Engineer: The target is an ABM domain-containing protein from Pseudomonadota: MIAVLFELEPLPGKADAYFETAAALRPLLDGVDGFLSIERFESLTTPGKYLSLSFWRNEAAVQAWRNLPPHRSAQARGRNDLFRDYRLCVAEVVRDYGLTHRTSAPDDSRETHG

The starting antibody Fv, numbered sequentially along each chain, is: VH: EVQLVESGGGLVQPGGSLRLSCAASGFDFSYYLIHWVRQAPGKGLEWVGWIFEALGLNDYADSVKGRFTISADTSKNTAYLQMNSLRAEDTAVYYCARLSPLSIYWGQGTLVTVSS VL: DIQMTQSPSSLSASVGDRVTITCRASQDVGIILAWYQQKPGKAPKLLIYSASNLESGVPSRFSGSGSGTDFTLTISSLQPEDFATYYCQQLYLLPYTFGQGTKVEIK

Here is the predicted structure of the unmutated complex.
Amino acid sequence: MIAVLFELEPLPGKADAYFETAAALRPLLDGVDGFLSIERFESLTTPGKYLSLSFWRNEAAVQAWRNLPPHRSAQARGRNDLFRDYRLCVAEVVRDYGLTHRTSAPDDSRETHG
Amino acid sequence: EVQLVESGGGLVQPGGSLRLSCAASGFDFSYYLIHWVRQAPGKGLEWVGWIFEALGLNDYADSVKGRFTISADTSKNTAYLQMNSLRAEDTAVYYCARLSPLSIYWGQGTLVTVSS
Amino acid sequence: DIQMTQSPSSLSASVGDRVTITCRASQDVGIILAWYQQKPGKAPKLLIYSASNLESGVPSRFSGSGSGTDFTLTISSLQPEDFATYYCQQLYLLPYTFGQGTKVEIK
Repeated sequence: MIAVLFELEPLPGKADAYFETAAALRPLLDGVDGFLSIERFESLTTPGKYLSLSFWRNEAAVQAWRNLPPHRSAQARGRNDLFRDYRLCVAEVVRDYGLTHRTSAPDDSRETHG
Repeated sequence: EVQLVESGGGLVQPGGSLRLSCAASGFDFSYYLIHWVRQAPGKGLEWVGWIFEALGLNDYADSVKGRFTISADTSKNTAYLQMNSLRAEDTAVYYCARLSPLSIYWGQGTLVTVSS
Repeated sequence: DIQMTQSPSSLSASVGDRVTITCRASQDVGIILAWYQQKPGKAPKLLIYSASNLESGVPSRFSGSGSGTDFTLTISSLQPEDFATYYCQQLYLLPYTFGQGTKVEIK
């Protein structure tokens, strides 16, 4: 299982454009085989800085998403017009558990593989 | 100031066509979702469709799919709702809106009446 | 699509009454919910965004609460100008769907 951590700081007045871009892309994202989940967070110490956290079956799924033409166009617009700064980190999930899921399995593959 | 202004409403016969305009000012409309929302007389608010021009993405409510088309002209900062094969149940005030979790803007609305 | 269900569909109340309107989403929308006031012949007016944040220029007698699937709009002391229809809208997933509305009538 792969985690994608996208840290971003929108330019002043551009946070709405980022969120609306993300909203318009969400139906396409939901259709990508191997996409598991996404959630967004705002930094407590740096207001206006955001983290997009997504989980994926494997890197091939991440690559399929990155290669979709609307997503490639959105990435270019983000880089050129929307962000003061960003950082992307792609990580392999070593362990995945929570309050109710106490197994030591690297991922909860039963949610994704059925 | 962000503003949205609808125009092009009027009286039209069943089976007819009408094109509504949504002129945006105070923002570059190509970076934002533009929504069409309608309200039939005495009824609630109903989502009609949205466009995101810069990404070539759109969607429509099932009740209007195949009859309504949303388009845009970025050089005029204007979105359009092309309504074809109009029915009596399409009678409503039509609003355009820019809607996000952080910012919400509505136009004043334009009335479309479909009546023989 | 996420279904939004408001309760009640209508109510009658007196000036000074506390009015409570509820909205239920068919799935978890976090706090990404707006409340509107609409008077006849006017566009919807934003009252509350992100479930509980009061829009600028809206009187403090309006408040919102809730998260996930259950949300509440409260008018602490109803005024004559609050006679209107109220709508909730989720802004979590497209299409951004509305509740069916709650008509508030003054006795």

Analyst: All structures and binding outcomes here are computed, with no measured affinities behind them.

Engineer: For the first step, would heavy-chain F52L be preferred over the starting design?

Analyst: No, the starting design is predicted to bind better. F52, in CDR-H2, lies across target E20, T21 and A24, while leucine reaches only A24. Heavy-chain A54 gains a backbone hydrogen bond to target R77, but that apparently cannot replace the ring's broad coverage of the helix.

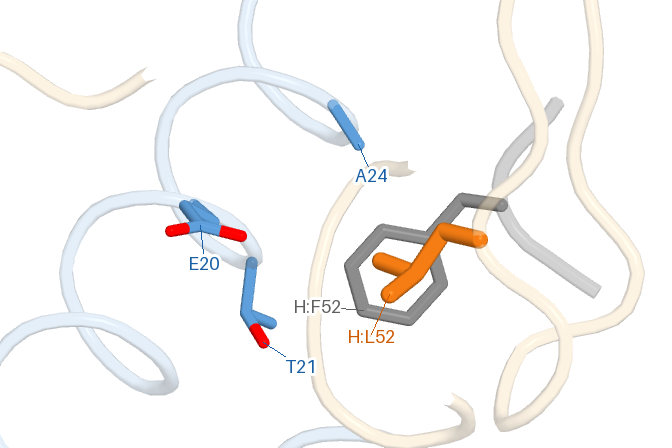
Heavy-chain F52L beside target E20, T21 and A24, with the old side chain gray, the new one orange and target residues blue. Only one of the repeated predictions is pictured each time, with dashes for its possible hydrogen bonds; some don't hold up in repeat predictions, and the text doesn't count them.

Engineer: Does light-chain L94Y make this a weaker binder?

Analyst: Yes, much weaker in the predictions. L94, in CDR-L3, rests against target A23, and with tyrosine there is no reliable pose. A larger ring may not fit so close to the helix, though there are no new contacts to confirm that.

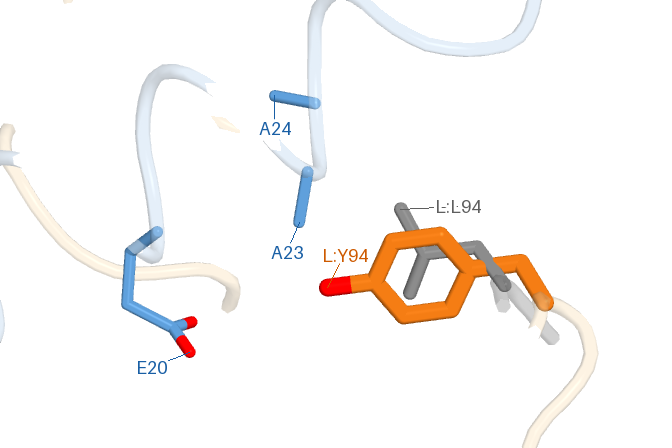
Light-chain L94Y with target E20, A23 and A24.

Engineer: Is heavy-chain F52Y/L55Y something I'd regret ordering?

Analyst: Probably, as predicted binding gets worse. Y52 keeps the old ring's contacts and adds a hydrogen bond to target T21. Y55 still meets target S73 and A74 but trades L25 for T21 and R77. Meanwhile, heavy-chain R98 loses its salt bridge to target E20, and heavy-chain Y31 leaves target L82. Those losses may outweigh the new bond, but neither mutation can be blamed individually.

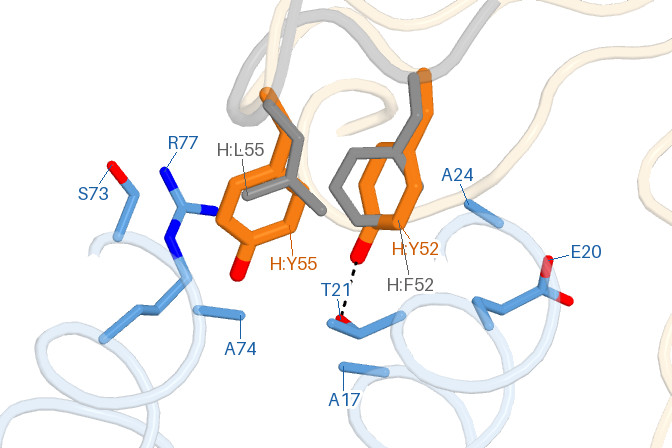
Heavy-chain F52Y/L55Y among target A17, E20, T21, A24, S73, A74 and R77.

Engineer: What does light-chain L94W do to affinity?

Analyst: It sharply reduces predicted affinity. Leucine's contact with target A23 gives way to a complex that cannot be placed with confidence. Tryptophan and tyrosine both fare badly here, which suggests too little room for an aromatic side chain.

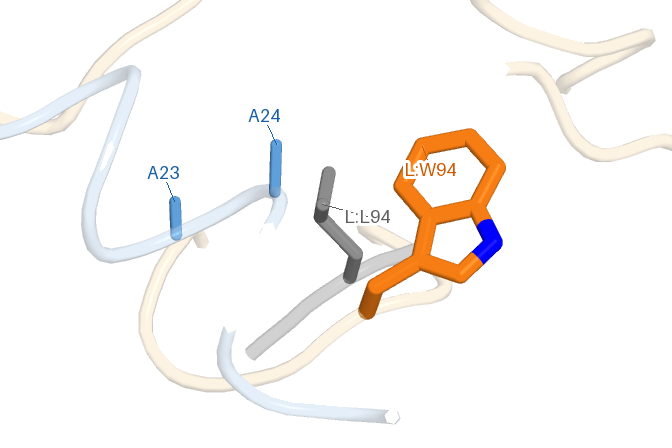
Light-chain L94W laid onto the earlier design's pose, near target A23 and A24.

Engineer: If we introduce heavy-chain S100N, should we expect an improvement?

Analyst: Yes, an improvement is expected. In CDR-H3, serine hydrogen-bonds to target D16 and touches E20, whereas asparagine hydrogen-bonds to E20. Its neutral amide can donate a bond to a carboxylate and may be better placed to do so. The gain comes despite heavy-chain Y31 losing target D81 and heavy-chain Y32 losing target A17. S100N is carried forward in the running best.

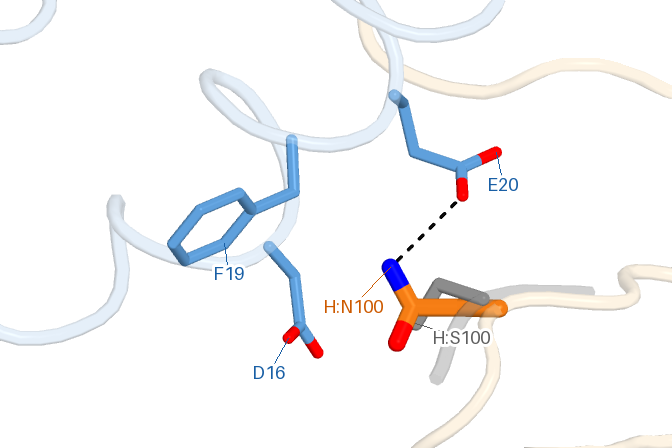
Heavy-chain S100N with target D16, F19 and E20.

Engineer: Say whether light-chain Y96L raises binding.

Analyst: It doesn't; predicted binding is about flat. This CDR-L3 tyrosine only grazes target A23, and leucine makes no lasting contact, so little seems to be at stake. Small gains elsewhere, including heavy-chain L33 meeting target A23, bring no net benefit. The running best keeps Y96.

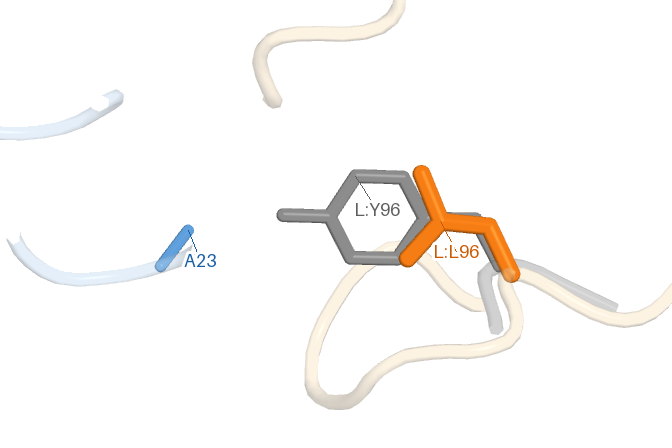
Light-chain Y96L near target A23.

Engineer: Would heavy-chain L55I/I104A be preferred over the running best?

Analyst: No, the running best is predicted to bind far better. Isoleucine at 55 touches the same target residues as leucine, L25, S73 and A74, and position 104 has no stable target contact either way. Heavy-chain L33 loses target A24, while heavy-chain Y31 and Y32 regain contacts. None of this explains so large a drop. Shrinking I104 might remove support for CDR-H3, but this pair cannot establish that.

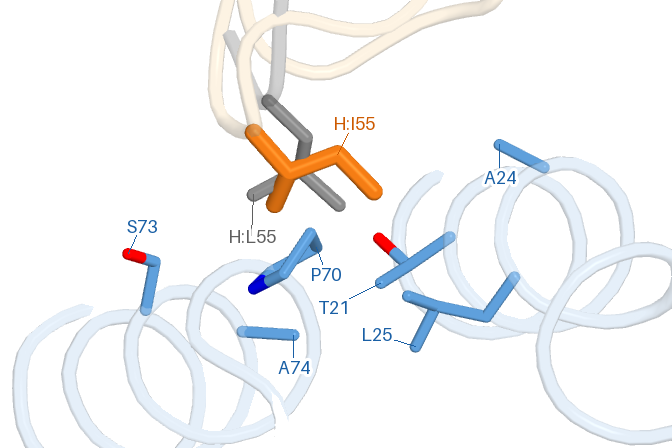
Heavy-chain L55I with target T21, A24, L25, P70, S73 and A74.

Engineer: I wonder whether light-chain L93R weakens the binder.

Analyst: It is predicted to be roughly equivalent. L93, in CDR-L3, lies against target R26, and arginine keeps that contact while bringing a second positive charge close. Long, flexible side chains can touch while turning their charged tips apart, which may explain the tolerance. Heavy-chain Y31 also recovers its hydrogen bond to target D81. L93 stays.

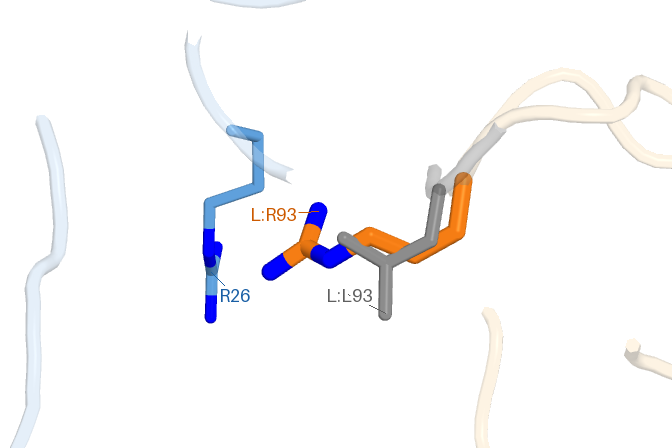
Light-chain L93R beside target R26.

Engineer: Would I regret ordering heavy-chain F52W/L55P?

Analyst: Probably, since predicted binding gets far worse. F52 covers target E20, T21 and A24, and L55 meets target L25, S73 and A74, but the variant has no dependable pose. Tryptophan could crowd the helix, and proline could distort the CDR-H2 backbone. Either or both may be responsible.

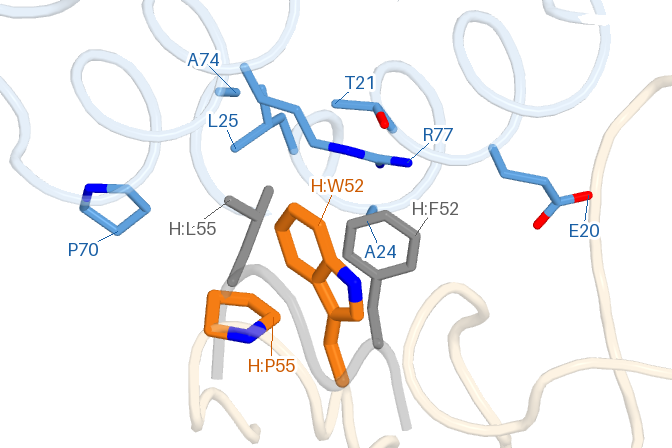
Heavy-chain F52W/L55P with target E20, T21, A24, L25, P70, A74 and R77.

Engineer: How does heavy-chain L57F affect affinity?

Analyst: It lowers predicted affinity. Both side chains at this CDR-H2 position touch target A24, L28 and P70, so the ring finds no new partner. Heavy-chain L33 and W50 both lose target A24, although heavy-chain Y31 regains its bond to target D81. The extra bulk may hold those neighbors away from the helix. L57 stays.

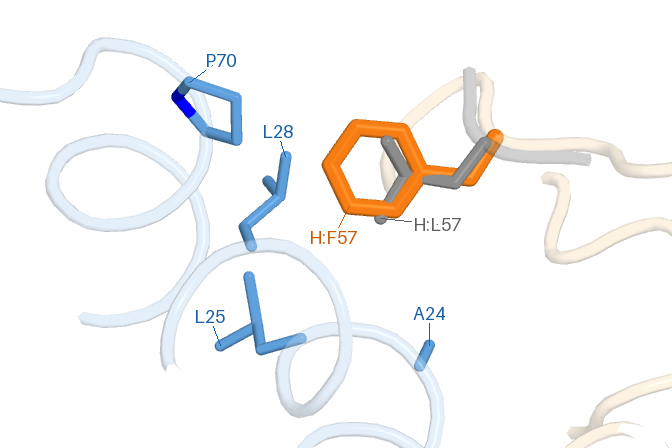
Heavy-chain L57F with target A24, L25, L28 and P70.

Engineer: Should we expect heavy-chain A54F to improve the binder?

Analyst: Yes, stronger binding is expected. Alanine at this CDR-H2 position touches only target R77. Phenylalanine extends over R77, D81 and L82, and its backbone hydrogen-bonds to R77. The ring plausibly fills open space against the leucine and the arginine's long side chain. Heavy-chain L33 exchanges target A24 for E20, while heavy-chain Y31 loses target R77 and heavy-chain L55 loses target S73. A54F joins S100N in the running best.

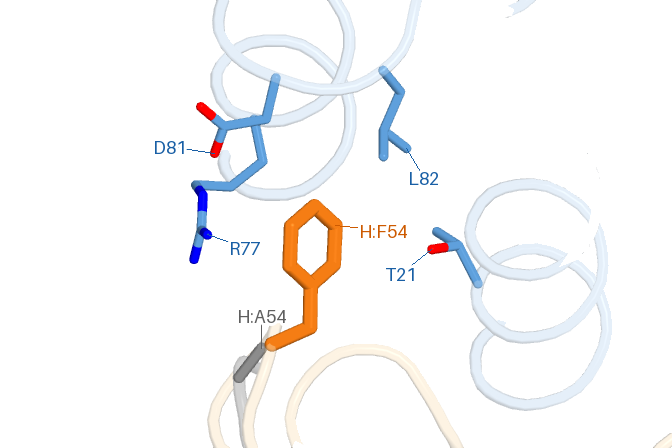
Heavy-chain A54F with target T21, R77, D81 and L82.

Engineer: Tell me whether heavy-chain N100D raises binding.

Analyst: It doesn't; predicted binding falls steeply. Asparagine's hydrogen bond to target E20 disappears, aspartate finds no lasting partner, and the binder adopts a different pose. The two side chains are nearly the same size, so the likely cause is replacing a hydrogen-bond donor with a negative charge near target D16 and E20. N100 stays.

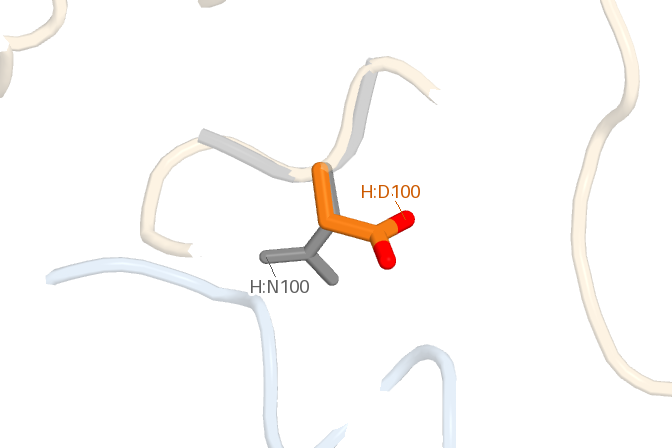
Heavy-chain N100D with the old binder laid onto the new pose, and no target residue close enough to be drawn.

Engineer: Would heavy-chain G56D engage the target better than the running best?

Analyst: No, neither is predicted to have a clear advantage. Although its CDR-H2 neighbors touch the target, position 56 makes no consistent contact as glycine or aspartate. The added charge presumably has nothing nearby to attract or repel. G56 stays.

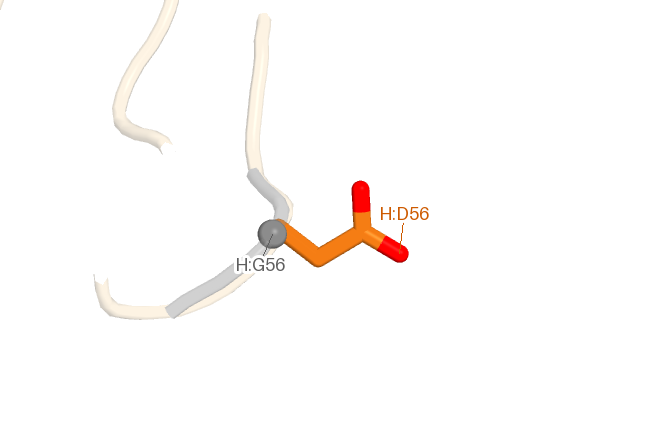
Heavy-chain G56D, with no target residue close enough to be drawn.

Engineer: Does heavy-chain L55I/L102R make it a weaker binder?

Analyst: No, it is predicted to be stronger. I55 meets target L25 and A74 just as leucine does, and heavy-chain L57 gains contact with target A24. Position 102, in CDR-H3, touches target D16 and F19 in the starting design, but here neither leucine nor arginine holds a steady contact.

A positive charge might help at a distance from the target's acidic residues, but the contacts don't settle the cause. L55I also appears in the much poorer pair with I104A, on an earlier background, and neither pair isolates it. Both L55I and L102R enter the running best.

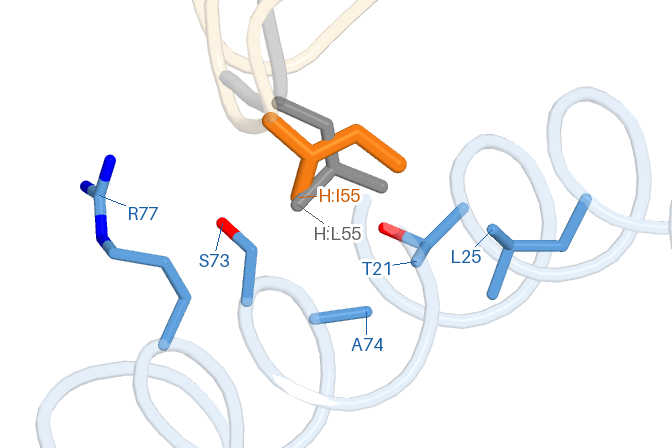
Heavy-chain L55I with target T21, L25, S73, A74 and R77.

Engineer: Is heavy-chain Y31Q an order I'd regret?

Analyst: Not really, as predicted binding is about unchanged. In the running best, this CDR-H1 tyrosine hydrogen-bonds to target K14 and touches A17 and L82. Glutamine keeps only A17. Y31 changes partners often between designs, which suggests its contacts are dispensable, perhaps especially with heavy-chain F54 also covering target L82. With no gain, Y31 stays.

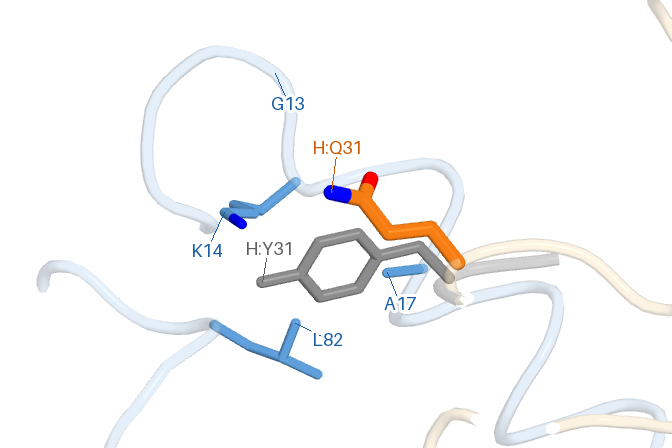
Heavy-chain Y31Q with target G13, K14, A17 and L82.

Engineer: What happens to affinity with heavy-chain L33D?

Analyst: Predicted affinity drops greatly. L33, in CDR-H1, lies against target E20 and hydrogen-bonds to it through the backbone. With aspartate, no convincing pose emerges. The backbone could in principle still make that bond, so the likelier problem is trading a hydrophobic side chain for a carboxylate beside another carboxylate. L33 stays.

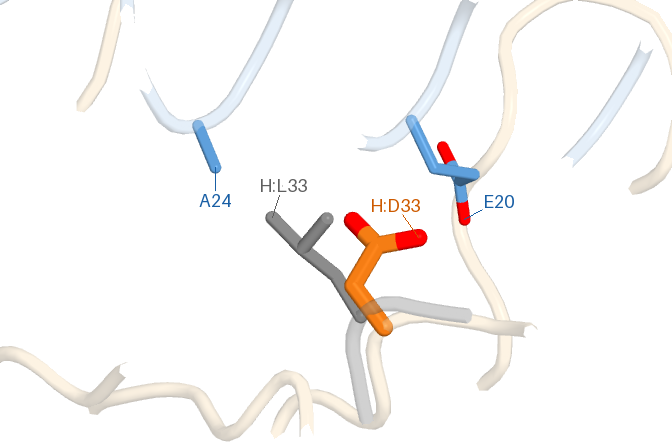
Heavy-chain L33D laid onto the earlier design's pose, near target E20 and A24.

Engineer: If we introduce heavy-chain L57N/N100E, should the binder improve?

Analyst: No, expect a large decline. In the running best, L57 touches target A24 and P70, while N100 now only brushes target D16 and E20. The variant has no trustworthy pose. Asparagine makes a nonpolar contact polar, and glutamate brings negative charge toward an acidic patch. The latter echoes N100D, but the two effects cannot be separated, and neither mutation is kept.

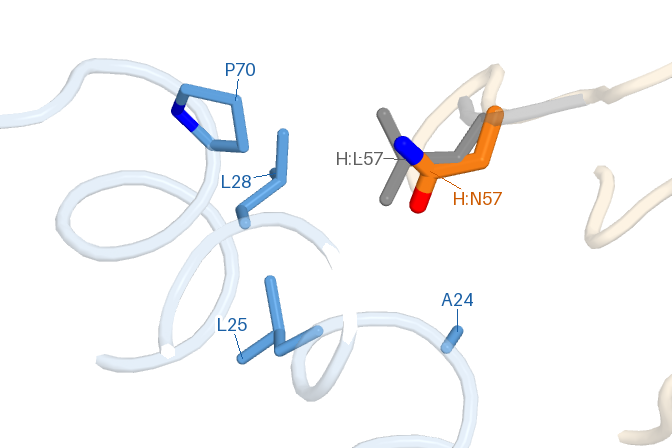
Heavy-chain L57N laid onto the earlier design's pose, near target A24, L25, L28 and P70.

Engineer: Which design comes out best overall?

Analyst: The one with heavy-chain S100N/A54F/L55I/L102R and an unchanged light chain. It has a confidently modelled interface and is predicted to bind far better than the starting design.

Its sequence is: VH: EVQLVESGGGLVQPGGSLRLSCAASGFDFSYYLIHWVRQAPGKGLEWVGWIFEFIGLNDYADSVKGRFTISADTSKNTAYLQMNSLRAEDTAVYYCARLNPRSIYWGQGTLVTVSS VL: DIQMTQSPSSLSASVGDRVTITCRASQDVGIILAWYQQKPGKAPKLLIYSASNLESGVPSRFSGSGSGTDFTLTISSLQPEDFATYYCQQLYLLPYTFGQGTKVEIK

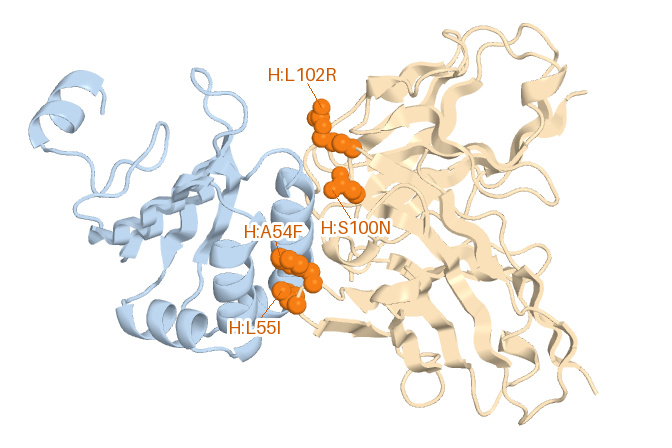
The whole final complex, with the target pale blue, the binder pale orange and the side chains that differ from the start as orange spheres.

Engineer: What does this target want from a binder?

Analyst: The predictions favor closely fitted hydrophobic side chains against its helices, mostly from CDR-H2. Heavy-chain F52 spans target E20, T21 and A24, with heavy-chain W50 also at A24. Phenylalanine at heavy-chain 54 reaches target R77, D81 and L82. Aliphatic residues suit heavy-chain 55, against target L25 and A74, and heavy-chain 57, against target A24 and P70.

Around target D16 and E20, they favor leucine at heavy-chain 33, with its backbone hydrogen bond, and a neutral amide at heavy-chain 100. Arginine at heavy-chain 102 is supported only together with I55. Heavy-chain 31 and 56 and light-chain 93 and 96 tolerate the substitutions tried, without benefit.

The predictions argue against negative charge at heavy-chain 33 or 100, shrinking heavy-chain F52 to leucine, and aromatic bulk at heavy-chain 57 or light-chain 94. They also disfavor enlarging heavy-chain 52 alongside tyrosine or proline at 55, and pairing heavy-chain L55I with I104A. An added ring is favored where it reaches more of the target, as at heavy-chain 54, and disfavored where a leucine already appears to fill the space.